Redesigning a minibinder against an actinomycete transcriptional regulator

The target is a transcriptional regulator from Actinomycetes, possibly just one domain of the protein. Its binding site is largely helical, combining small and nonpolar side chains with scattered charges and adjoining loops.

Target sequence: MASARQISGPCQAWPEDGAFIREVLDRIGDKWTVLVVSTLSAGVLRYSDLQASIPGISQRMLTQTLKHLERDGLISRTAYAEVPPRVEYELTDLGRSLLEAVSAMADWAATHHREIAGNRAVSERTGVGRGRASAGAARE

Starting binder, 80 residues: PSPEERRRIEAVARLNQALARLEATDDPDERARILEEIRAVFREAADPEYRELLRQNANIAMFLVDDGGAYDAVIDIAEQ

The binder's helix 1 lies against the target around Ala42, Ser53 and Pro55. Helix 3 crosses the surface around the target's Ser38, Ser103 and Ala106, while helix 4 reaches its His113 and Arg114. Every structure and outcome here is a prediction, with no binding measured. Each mutant carries changes to the incumbent, the best binder so far, and is compared with it.

Phe63Val underperforms the starting design in silico. On helix 3, the phenylalanine ring spans the target's Met105, Ala106 and Ala109, whereas valine reaches only Ala106. The binder's Tyr71 also loses its hydrogen bond to the backbone of target Ala110. This patch probably needs a large side chain to cover it.

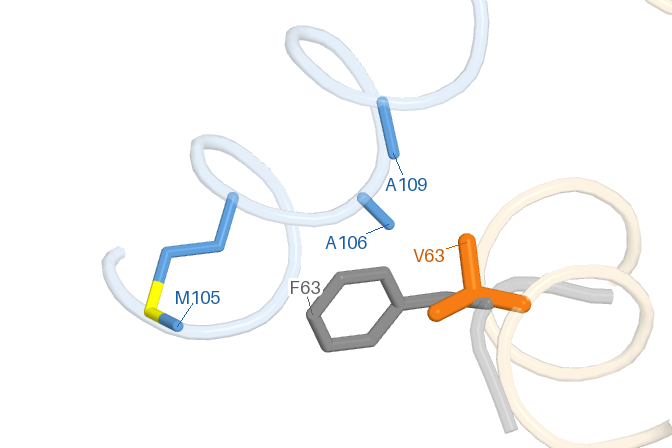
Phe63Val beside target Met105, Ala106 and Ala109, with the old side chain gray, the new one orange and target residues blue. These views use one predicted model apiece and draw its polar contacts as dashes; some don't hold up in repeat predictions, and the text doesn't count them.

Leu53Ile + Asn57Asp + Ile60Glu + Asp72Tyr is expected to reduce affinity sharply. The mutant cannot be placed reliably on the target. In the incumbent, Leu53 rests on target Ser41 and Ala42, Asn57 hydrogen-bonds to Ser38 and Ser41, Ile60 sits against Ser38, Val102 and Ser103, and Asp72 engages His113 and Arg114. Burying a charge at position 60 is a plausible culprit, though no change is isolated.

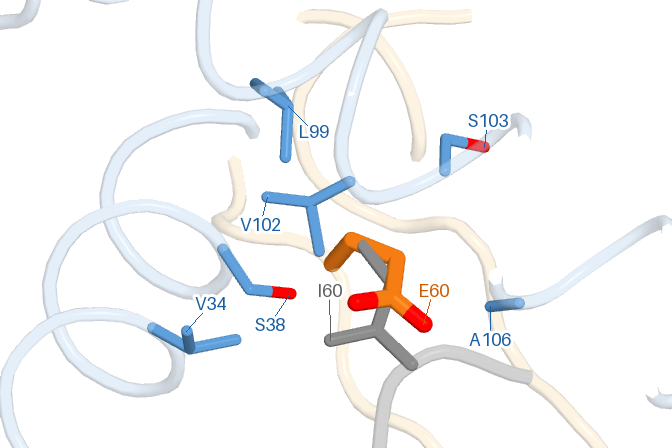
Ile60Glu, overlaid on the earlier design's pose, near target Ser38, Val102 and Ser103.

Glu5Tyr + Phe63Ser + Asp72Glu + Ile75Leu also underperforms in silico. Tyr5 keeps the hydrogen bond to the backbone of target Val44 but leaves Gly43, and Ser63 only grazes target Ala106. Glu72 touches target His113 without the former hydrogen bond or the salt bridge to Arg114, while Leu75 still meets Ala110. The binder's Asn57 loses its bond to target Ser38. Shrinking position 63 may again contribute.

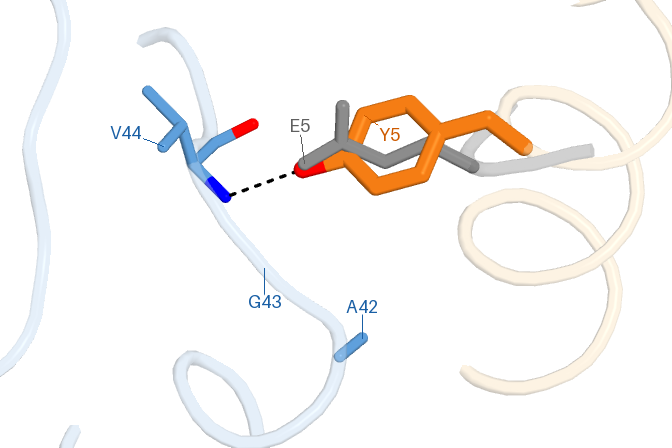
Glu5Tyr beside target Ala42, Gly43 and Val44.

With Arg55Met, affinity is expected to fall. Arginine on helix 3 forms a salt bridge with target Asp107, but neutral methionine finds no lasting partner. The bridge between binder Asp76 and target Arg114 disappears too. A long side chain without the charge seems insufficient here.

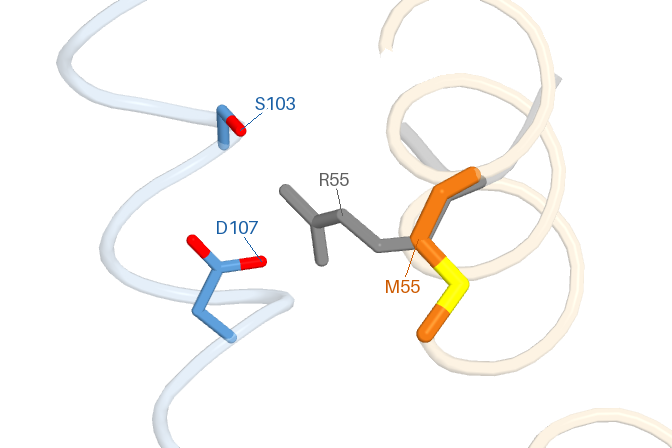
Arg55Met near target Ser103 and Asp107.

Gln17His outperforms the starting design in silico and becomes the incumbent. Both side chains, on helix 1, hydrogen-bond to the backbone of target Ala52 and lean on Pro55. The unchanged contacts do not explain the gain, although a rigid ring might fit against proline more snugly.

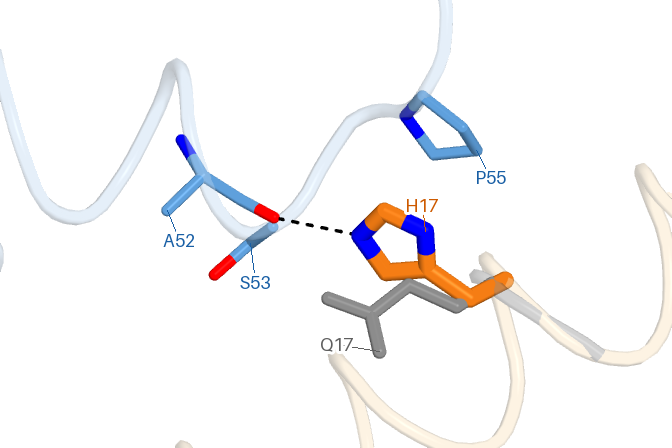
Gln17His beside target Ala52, Ser53 and Pro55.

Gln56Arg performs on a par with the incumbent in silico and is not kept. This helix 3 position retains its contact with target Leu99 and hydrogen bond to Ser103, trading some packing on Ser103 for a salt bridge to Glu100. A new ion pair need not pay off, perhaps because both charges must shed water.

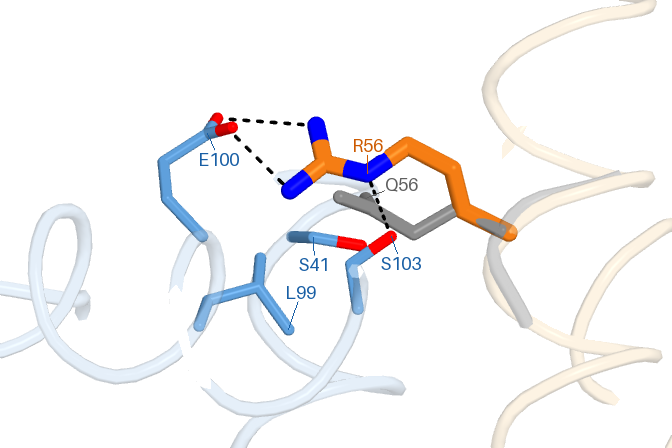
Gln56Arg among target Leu99, Glu100 and Ser103.

Asn59Arg is expected to reduce affinity. Asparagine on helix 3 hydrogen-bonds to target Asp107, and arginine replaces that bond with a salt bridge and packing, which looks attractive. However, binder Arg55 already pairs with Asp107, so another positive charge may bring crowding or repulsion.

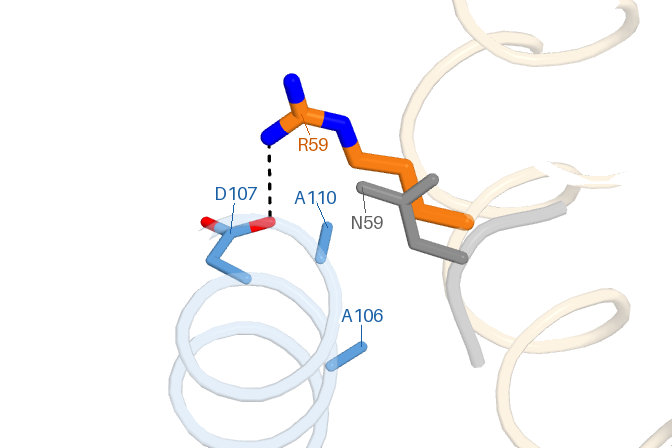
Asn59Arg near target Ala106, Asp107 and Ala110.

Arg55Asp underperforms by a wide margin in silico. The prediction settles on no dependable binding arrangement. A negative charge now replaces the partner of target Asp107. Together with the methionine result, this suggests that removing the attraction is costly and turning it into repulsion is costlier.

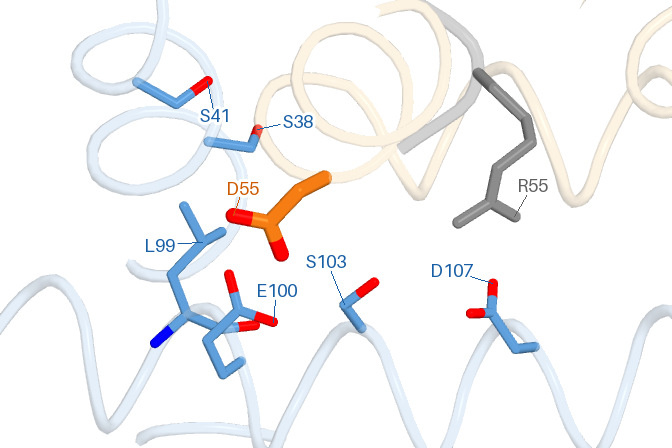
Arg55Asp, overlaid on the earlier design's pose, with target Glu100, Ser103 and Asp107.

For Ile9Val + Phe63Met + Leu64Glu + Ile75Ala, the expected reduction in affinity is large. Again the binder's placement is uncertain. The changes disturb nonpolar packing on helices 1, 3 and 4, including Ile9 on target Ala42 and Leu45, the Phe63 ring, and Ile75 on target Ala110. Glutamate also replaces a leucine lying against target Lys31, Val34 and Leu35, a mostly greasy spot. Their separate costs are unknown.

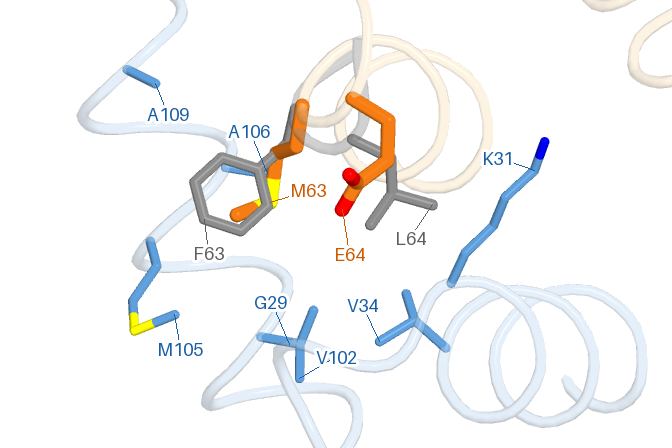
Phe63Met and Leu64Glu, overlaid on the earlier design's pose, near target Lys31, Val34, Met105 and Ala106.

Glu23Tyr underperforms the incumbent in silico. Neither residue at this helix 1 position holds a persistent contact with the target, so the contacts offer no explanation. An effect on the binder's own helix or charge is possible.

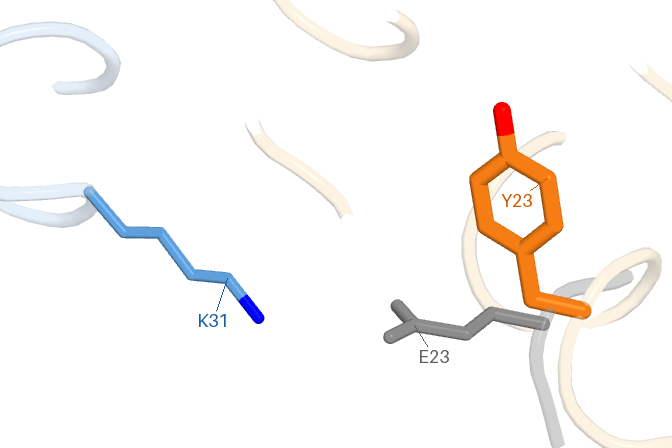
Glu23Tyr with target Lys31.

Ala20Ser leaves predicted affinity essentially unchanged, and alanine stays. Either residue on helix 1 rests against target Pro55. Serine adds only a hydroxyl, which appears to fit without finding anything useful to do.

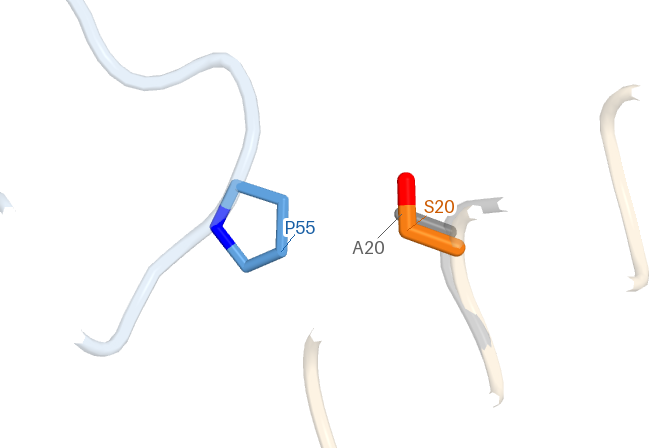
Ala20Ser beside target Pro55.

Ala20Leu is expected to reduce affinity. Leucine keeps the contact with target Pro55 and extends to Leu35, yet the extra reach brings no benefit. Since alanine and serine fare alike, the space probably suits a small residue.

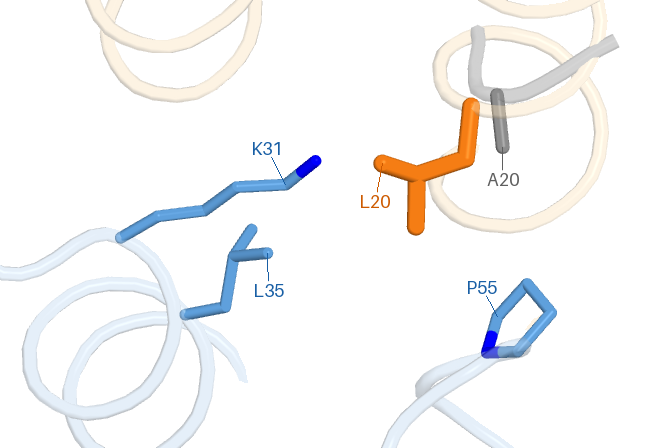
Ala20Leu near target Lys31, Leu35 and Pro55.

Gln56Arg + Leu64Phe + Gly68Glu + Asp72Ser outperforms the incumbent in silico, and all four changes are carried forward. Arg56 bridges to target Glu100 and keeps the bond to Ser103, though it leaves Leu99. Phe64 covers target Lys31 and Val34 but not Leu35. On helix 4, Glu68 brushes target Ala117, where glycine had no stable contact. Position 72, which in the preceding incumbent engages only target His113, now hydrogen-bonds to Arg114. Binder Ile9 also gains target Gly43. Gln56Arg was neutral alone, so the benefit probably comes from the other changes or the combination.

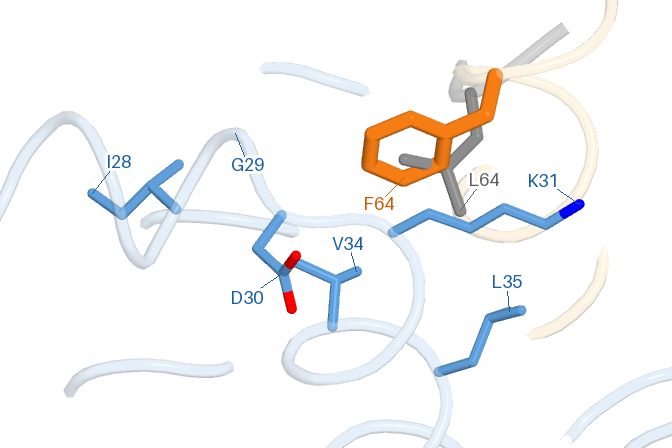
Leu64Phe among target Lys31, Val34 and Leu35.

Leu53Asn + Ile60Thr + Phe64Leu + Glu68Asp falls far below the new incumbent in silico. Asn53 trades packing on target Ser41 and Ala42 for a hydrogen bond to Ser41, and Thr60 only skims the surface that isoleucine covered. Leu64 touches target Lys31 and Leu35 but leaves Val34. Asp68 gains a salt bridge to target Arg120, while binder Ser72 switches from Arg114 to His113. The new polar bonds seem a poor exchange for packing along helix 3.

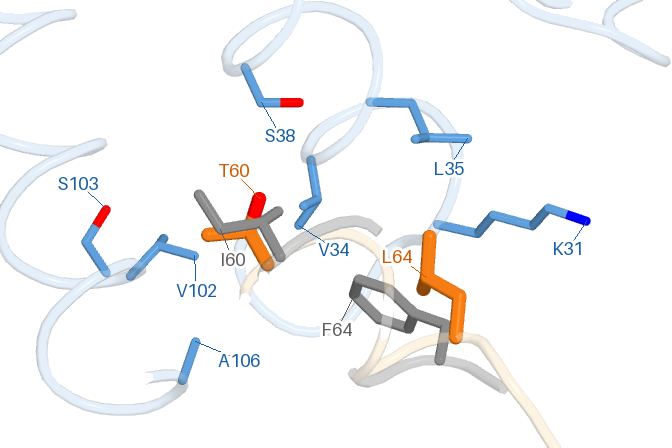
Ile60Thr and Phe64Leu near target Lys31, Val34, Ser38 and Val102.

Affinity is expected to drop with Ile9Ala + Ala13Thr + Leu53Asn + Glu68Met. Ala9 makes only glancing contact where isoleucine covered target Ala42, Gly43 and Leu45. Thr13 adds a hydrogen bond to target Ser53, Asn53 bonds to Ser41, and Met68 meets His113. Meanwhile, binder Val12 leaves target Ala42, and binder Asn16 and Ser72 lose their bonds to target Thr39 and Arg114. Thinner packing around Ala42 is a likely contributor.

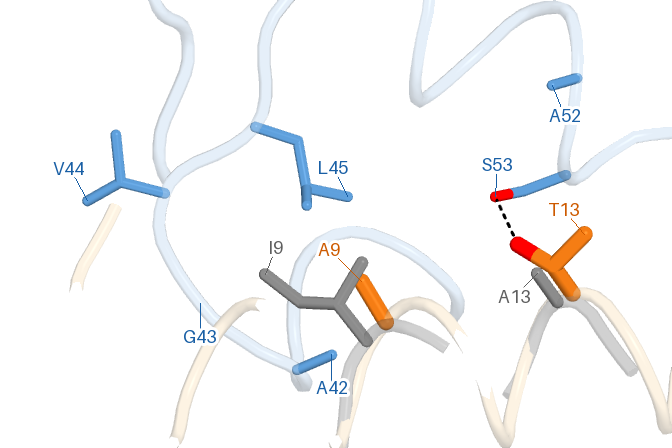
Ile9Ala and Ala13Thr near target Ala42, Leu45 and Ser53.

Ala20Leu, retried on the current incumbent, again underperforms in silico. Leucine now touches only target Pro55, as alanine does, and binder Ser72 shifts its hydrogen bond from target Arg114 to His113. The same outcome in two backgrounds strengthens the case for keeping position 20 small.

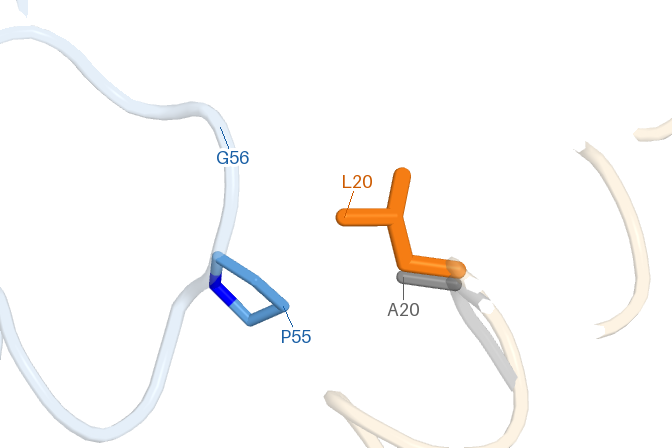
Ala20Leu beside target Pro55 and Gly56.

Ile9Met + Ala13Phe + Leu53Asn + Ile75Met is expected to reduce affinity greatly. Met9 keeps target Leu45 but moves from Ala42 and Gly43 to Asp49, while Phe13 spreads across target Ala52 and Ser53. Asn53 again swaps packing for a bond to target Ser41, and Met75 loses hold of target Ala110 and His113. Binder Glu68 gains a bond to target His113, but Glu5 and Ser72 lose their partners. Bulk on helix 1 may displace the binder, and Leu53Asn is a recurring suspect, though never tested alone.

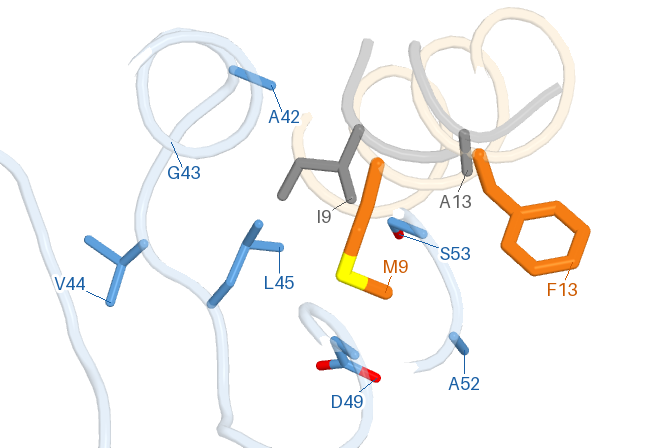
Ile9Met and Ala13Phe near target Leu45, Asp49, Ala52 and Ser53.

The best design overall is Gln17His + Gln56Arg + Leu64Phe + Gly68Glu + Asp72Ser. It outperforms the starting binder in silico, and its interface is predicted with confidence.

Final sequence: PSPEERRRIEAVARLNHALARLEATDDPDERARILEEIRAVFREAADPEYRELLRRNANIAMFFVDDEGAYSAVIDIAEQ

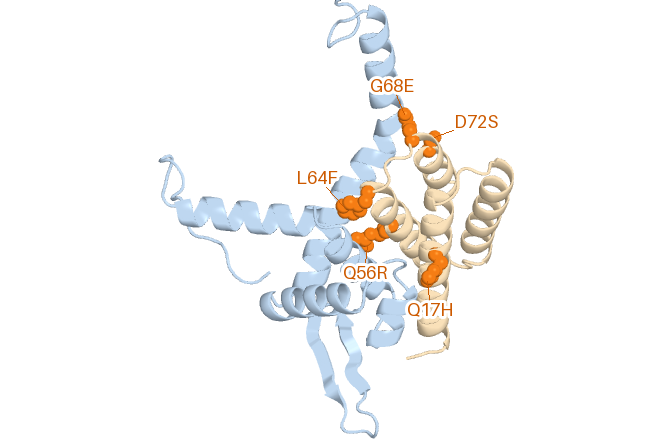
The final complex, with the target pale blue, the binder pale orange and side chains that differ from the start as orange spheres.

Against this target, the predictions favor nonpolar packing supported by well-placed polar groups. The clearest evidence comes from single changes. Binder position 63 prefers a large ring over target Ala106 and Ala109, and position 55 a positive charge facing target Asp107, with neutral asparagine at 59. Near target Pro55, histidine is favored at 17 and a small residue at 20.

Evidence from combined changes is less direct. It favors keeping binder Ile9 and Leu53 around target Ala42, Ile60 on Ser38 and Val102, and Ile75 on Ala110 and His113. Phe64, Glu68, Ser72 and Arg56 are favored as a set. The predicted interface also retains hydrogen bonds from binder Asn16, Asn57 and Tyr71, and the salt bridge from binder Asp76 to target Arg114. The predictions discourage an acid at 55, arginine at 59, bulk at 20, tyrosine at 23, and small or charged replacements for the packing residues, even when a mutant gains a hydrogen bond or salt bridge in return.